Target, flagellin from Erythrobacteraceae: MLKRTDPAAAYKRVDFEALISGCDAQGLVRVCFDDAVAALERALWADAHDRPDIRRKALERAQMGLLTLLSGLDTSQPVSKSLDVFYRSLLARVTNAQKHFNRTAVEMTRDDLKDIAASLLGQPRKAA

Starting minibinder: MTERQKRIKFLEKMMDETEKLIEEYKKKGPSGEILKKIYELKFKYDVLFMLLTNEIVDELDEQ

All structures and binding outcomes here come from computation, not from experiment.

## Candidate 1

With Phe43→Tyr/Glu55→Gln, the binder is predicted to associate less readily than the starting design, which is kept. In the starting design, Phe43 on the binder's second helix packs against target Leu28, Val29, Cys32, Thr68 and Gly72, while Glu55 only grazes the target. The variant has no reliable pose. A hydroxyl may suit that largely nonpolar pocket poorly, but the two mutations cannot be separated.

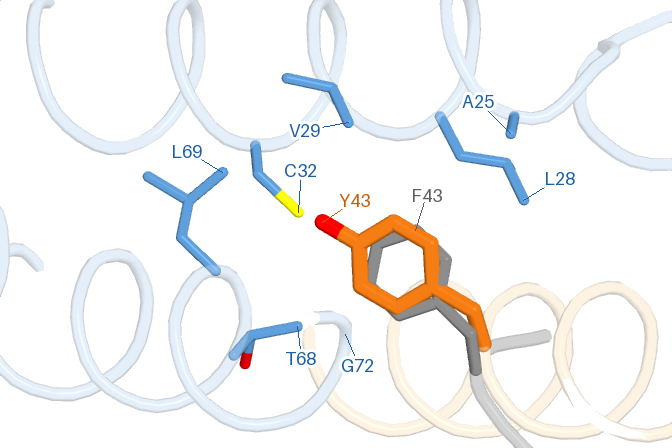
Phe43→Tyr near target Leu28, Val29, Cys32, Thr68 and Gly72, with the old side chain gray, the new one orange and target residues blue. In every panel, a dashed line is a polar contact in that particular model; only those that persist from model to model count as bonds in the text.

## Candidate 2

The effect of Leu48→Val/Asp61→Tyr on predicted binding is detrimental, so the starting design stays. Both sit on helix 2, where Leu48 brushes target Ile20 and Asp61 forms a salt bridge with target Lys57. The variant cannot be placed with confidence, perhaps because tyrosine lacks the charge for that bridge.

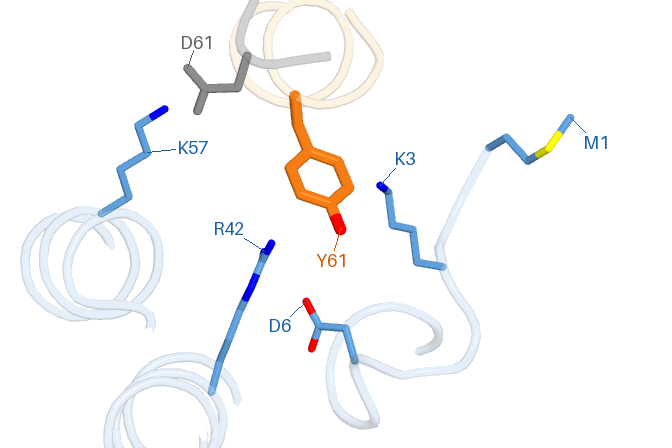
Asp61→Tyr laid onto the earlier pose, near target Lys57 and Arg42.

## Candidate 3

Under Arg7→Met/Lys27→Ala/Glu55→Lys, predicted binding is better, and all three mutations are carried forward. On helix 1, Met7 packs against target Phe16 as arginine did, and an uncharged side chain may suit the ring better. Position 27 makes no lasting contact either way, and Lys55 loses the glutamate's faint touch on target Lys12 and Phe16. This candidate alone cannot assign the credit.

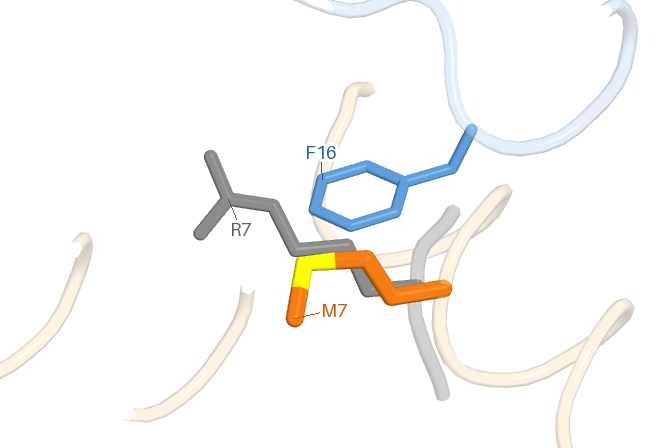
Arg7→Met beside target Phe16.

## Candidate 4

The Lys42→Arg/Asp61→Arg variant is expected to associate less readily than the best design so far and is dropped. Binder Lys42 only skims target Ser71, whereas Asp61 pairs with target Lys57. No dependable pose emerges, but arginine at 61 would plausibly turn that attraction into repulsion.

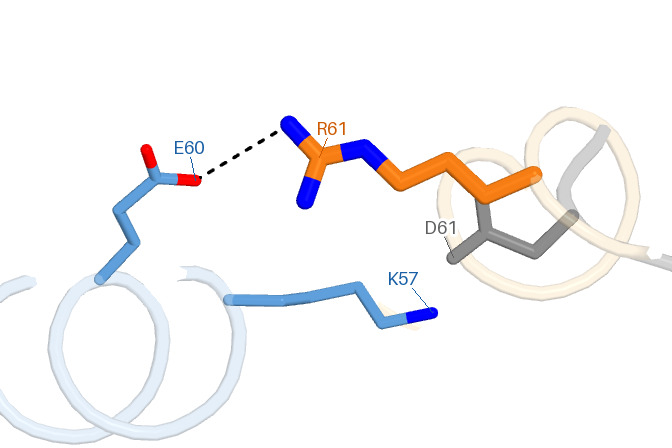
Asp61→Arg near target Lys57 and Glu60.

## Candidate 5

The effect of Met7→Arg on computed binding is unfavorable, so methionine stays. This lone reversal replaces the side chain resting on target Phe16 and leaves the pose uncertain. It suggests that Met7 contributed to candidate 3's gain, perhaps by keeping a positive charge off this nonpolar surface.

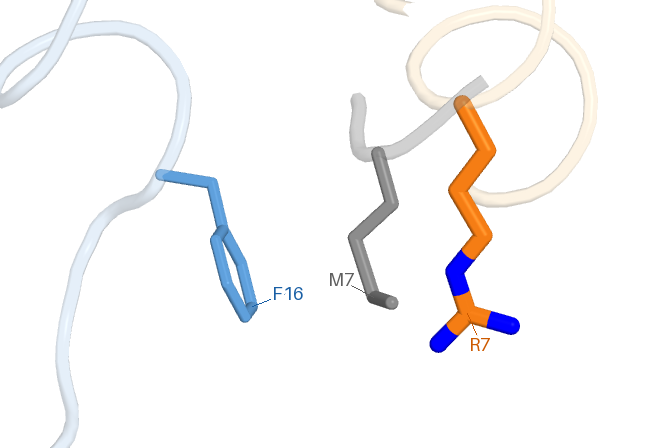
Met7→Arg laid onto the earlier pose, beside target Phe16.

## Candidate 6

Under Met14→Glu, modelled binding improves, making this the best design so far. Met14 on helix 1 has no steady contact, and glutamate only just reaches target Ser21. The pose shifts, however: binder Glu3 now packs against target Ala10 and Arg13, and binder Lys6 comes near Arg13 despite their like charges. The gain may owe more to this repositioning than to Glu14's own contact.

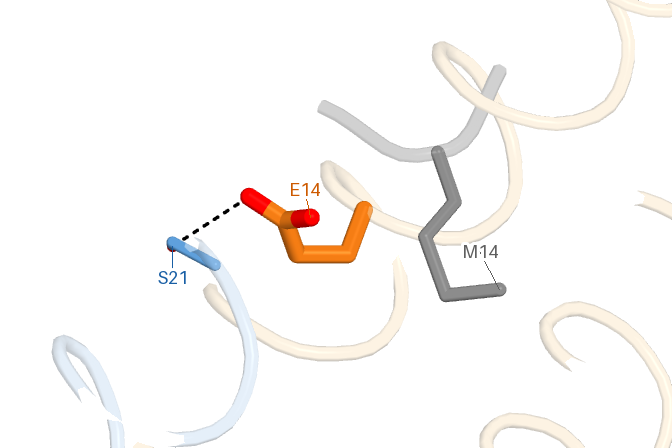
Met14→Glu near target Ser21, with the old binder laid onto the new pose.

## Candidate 7

The Lys44→Asp/Asp46→Glu/Val47→Ala variant is predicted to associate far less readily than the best design so far and is discarded. Three helix 2 contacts are disturbed together: Lys44 on target Leu28, Asp46's hydrogen bond to target Ser71, and Val47 on target Leu28 and Cys32. The pose is unresolved, though shorter side chains at 44 and 47 would likely leave Leu28 less covered.

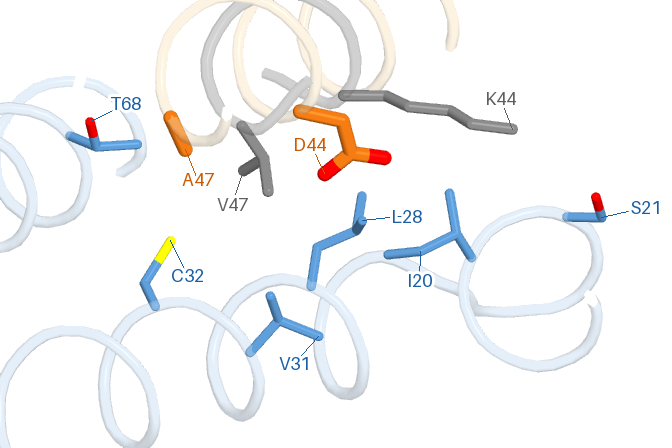
Lys44→Asp and Val47→Ala laid onto the earlier pose, near target Ile20, Leu28 and Cys32.

## Candidate 8

The effect of Glu3→Tyr/Lys6→Glu/Met50→Tyr on predicted binding is strongly detrimental, and none is kept. Binder Glu3 loses the charge behind its salt bridge to target Arg13. Flexible Met50, lying among target Cys32, Asp35, Met64 and Thr68, becomes a bulky ring. Either could outweigh removing Lys6's like charge beside Arg13, but without a trustworthy pose the cause stays open.

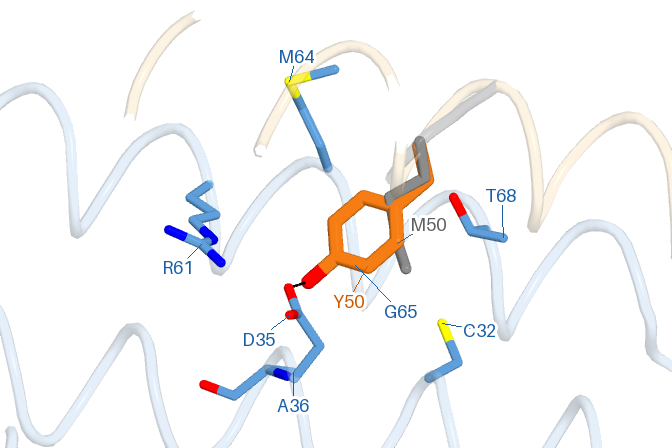
Met50→Tyr among target Cys32, Asp35, Met64 and Thr68.

## Candidate 9

Under Tyr39→His, computed binding is better, and histidine is carried forward. Tyr39 on helix 2 hydrogen-bonds to the backbone of target Gly72 and Leu73, while in this model histidine packs against Asp74 in the target's loop. Binder Phe43 also gains packing on target Cys32. The smaller ring may let the helix settle more closely.

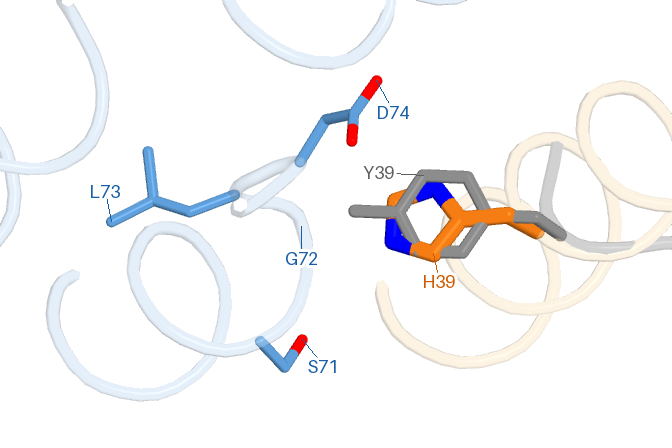
Tyr39→His beside target Gly72, Leu73 and Asp74.

## Candidate 10

With Met1→Gln/Phe10→Asn/Thr53→Tyr, the binder is expected to associate less readily than the best design so far, which stands. Position 1 stays clear of the target, and position 53 packs on target Met64 either way. On helix 1, Phe10's packing against target Glu17 and Ile20 gives way to asparagine against Phe16. The pose shifts and binder Glu3 loses its packing, suggesting that the ring helps seat this helix.

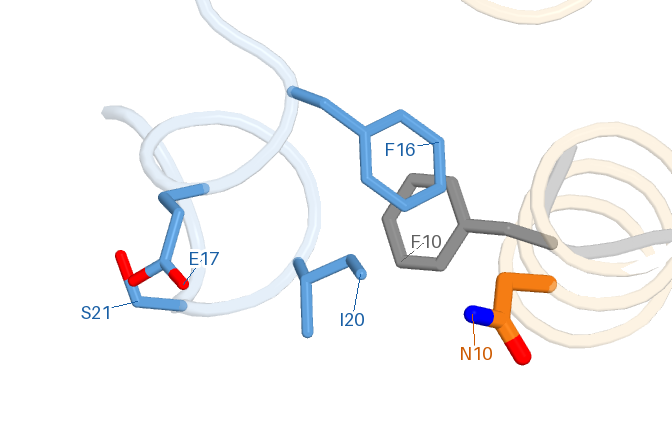
Phe10→Asn near target Phe16, Glu17 and Ile20.

## Candidate 11

The effect of Glu3→Gly/Glu14→Leu on modelled binding is severely unfavorable, so both glutamates stay. Glycine gives up the packing on target Ala9, Ala10 and Arg13 and the salt bridge to Arg13, merely grazing Phe16. Leu14 has no steady contact. In the shifted pose, binder Lys6 gains a salt bridge to target Glu17, but Lys6 and Met7 both leave Arg13. Losing that anchor is a plausible cause, though either mutation may contribute.

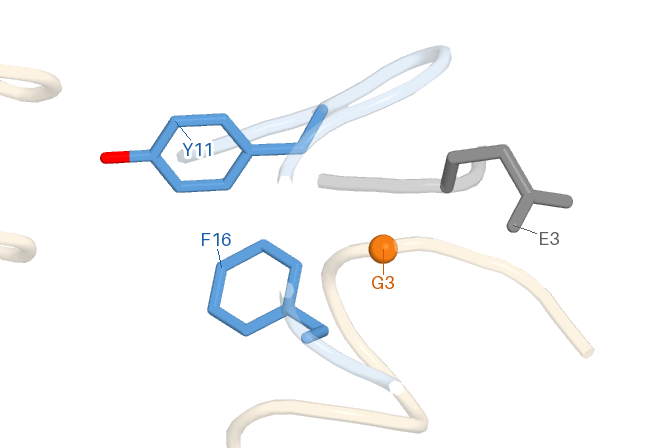
Glu3→Gly near target Tyr11 and Phe16, with the old binder laid onto the new pose.

## Candidate 12

Under Phe10→Met/Phe43→His/Lys44→Glu, predicted binding is much worse, and the variant is set aside. It alters the binder's packing on target Glu17 and Ile20, its ring in the pocket by target Val29, and its cover over target Leu28. No convincing pose results, so reduced nonpolar contact is only a likely explanation.

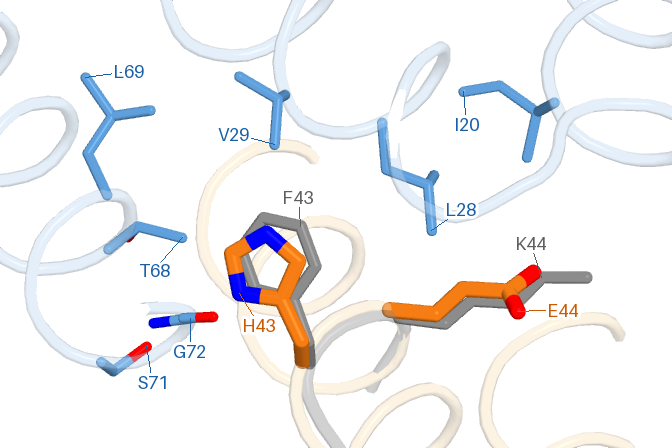
Phe43→His and Lys44→Glu laid onto the earlier pose, near target Ile20, Leu28, Val29 and Thr68.

## Candidate 13

The Lys44→Arg/Asp46→Asn variant is predicted to associate more readily than the best design so far and takes its place. Arg44 keeps the packing on target Leu28, and its longer side chain adds a hydrogen bond to the backbone of target Ile20. Asn46 keeps the bond to target Ser71 without a charge. Binder Phe10 and Leu11 gain contact with target Phe16, and Val47 with target Thr68, while Met7 leaves target Glu17. Either mutation could drive the gain.

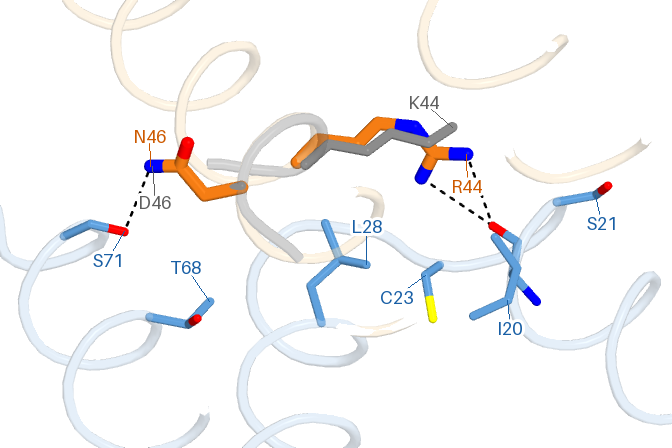
Lys44→Arg and Asp46→Asn near target Ile20, Leu28 and Ser71.

## Candidate 14

The effect of Phe43→Leu/Phe49→Tyr/Asn54→Asp on computed binding is highly detrimental, and all three are dropped. Leu43 reaches only target Ala25 and Gly72, leaving most of the pocket, and Tyr49 loses a marginal touch on target Met64. Asp54 still packs on target Arg61 but loses asparagine's hydrogen bonds to it and to target Asp35, which it may repel. Binder Asp58's salt bridge to Arg61 also disappears, as does some of Val47's packing.

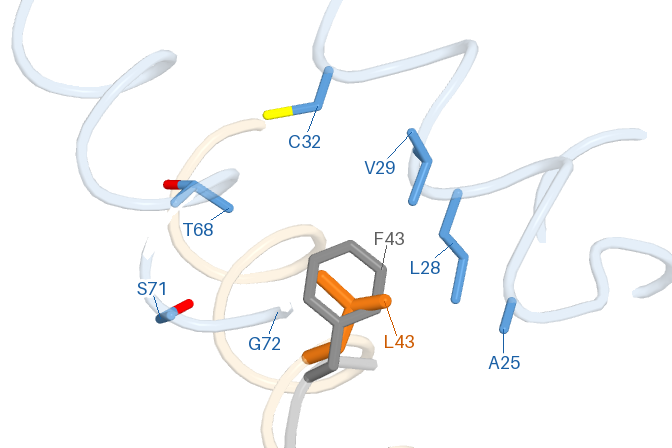
Phe43→Leu near target Ala25, Leu28, Val29 and Gly72.

## Candidate 15

Under Val47→Ala, predicted binding is worse, so valine stays. Valine packs against target Leu28, Cys32 and Thr68, which alanine can hardly reach. Binder Arg44 gains a backbone hydrogen bond to target Cys23, while Lys55 loses contact with target Phe16. The gap left by two missing methyl groups probably explains the loss.

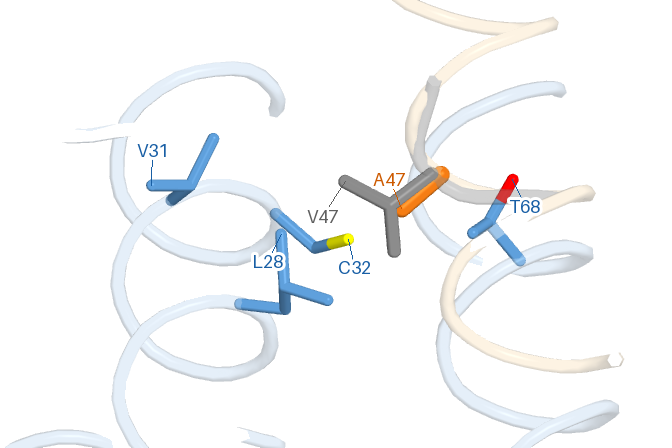
Val47→Ala facing target Leu28, Cys32 and Thr68.

## Candidate 16

With Phe43→Trp, the binder is expected to associate far less readily than the best design so far, which is retained. Tryptophan adds contact with target Ala25 and hydrogen bonds to Ser71 and the Thr68 backbone. It loses target Cys32, however, and binder His39 loses a hydrogen bond to the backbone of target Leu73. The added contacts make the size of the drop hard to explain, though the larger ring may fit the pocket poorly.

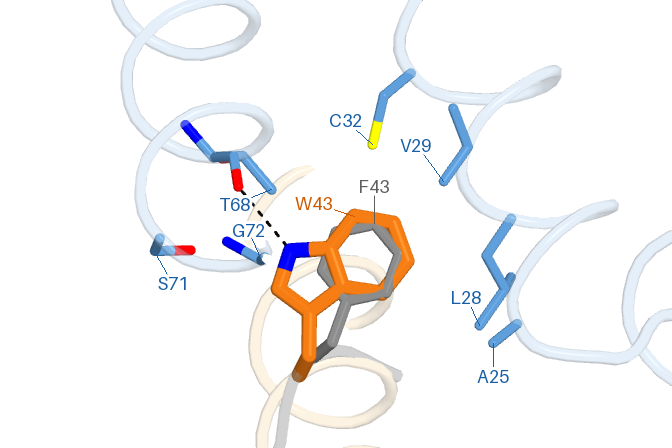
Phe43→Trp among target Ala25, Leu28, Val29, Thr68, Ser71 and Gly72.

## Candidate 17

The effect of Phe43→His on modelled binding is unfavorable, and phenylalanine stays. Histidine hydrogen-bonds to the backbone of target Thr68 and still touches Gly72, but no longer packs on Leu28, Val29 or Cys32. One polar bond apparently does not replace that nonpolar contact.

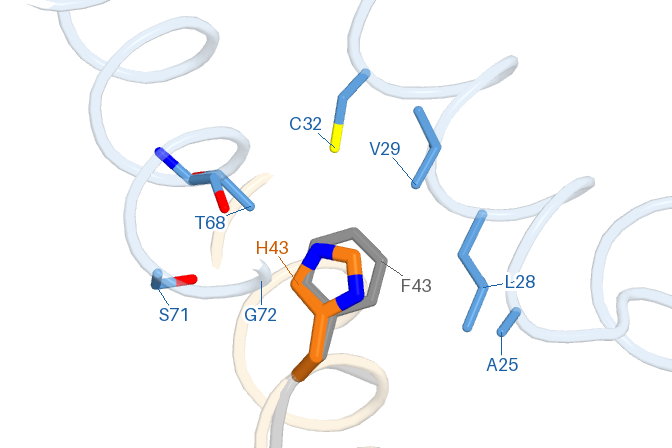
Phe43→His near target Leu28, Val29, Thr68 and Gly72.

## What the predictions favor

The best design overall is candidate 13, with a confident modelled interface and far better predicted binding than the start. It carries Arg7→Met/Met14→Glu/Lys27→Ala/Tyr39→His/Lys44→Arg/Asp46→Asn/Glu55→Lys.

Final sequence: MTERQKMIKFLEKEMDETEKLIEEYKAKGPSGEILKKIHELKFRYNVLFMLLTNKIVDELDEQ

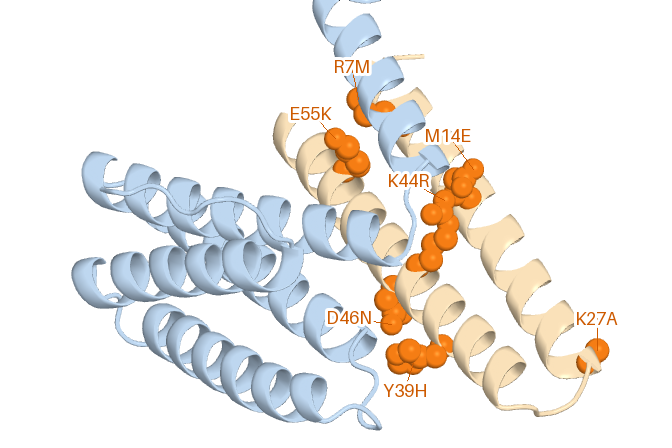
The final complex, with the target pale blue, the binder pale orange and side chains that differ from the start as orange spheres.

The predictions favor a nonpolar center on binder helix 2. Phe43 and Val47 cover target Leu28, Cys32 and Thr68, with Met50 and Leu51 extending the patch. On helix 1, Met7, Phe10 and Leu11 gather around target Phe16, and Glu14 is preferred to methionine despite making little contact.

Polar partners surround this center. Binder Glu3, Asp58 and Asp61 supply acids for target Arg13, Arg61 and Lys57, respectively. Neutral Asn54 and Asn46 bond to target Asp35 and Ser71, while Arg44 and His39 reach the target's backbone, His39 at Gly72 and Leu73 in the final model. Support for most of these comes from contacts or combined mutations.

Single mutations argue against arginine at binder position 7, alanine at 47, and tryptophan or histidine at 43. Combined mutations caution, less firmly, against other replacements for Phe43, removing the acids at 3 and 61, replacing Phe10, adding bulk at 50, or putting acids at 44 and 54.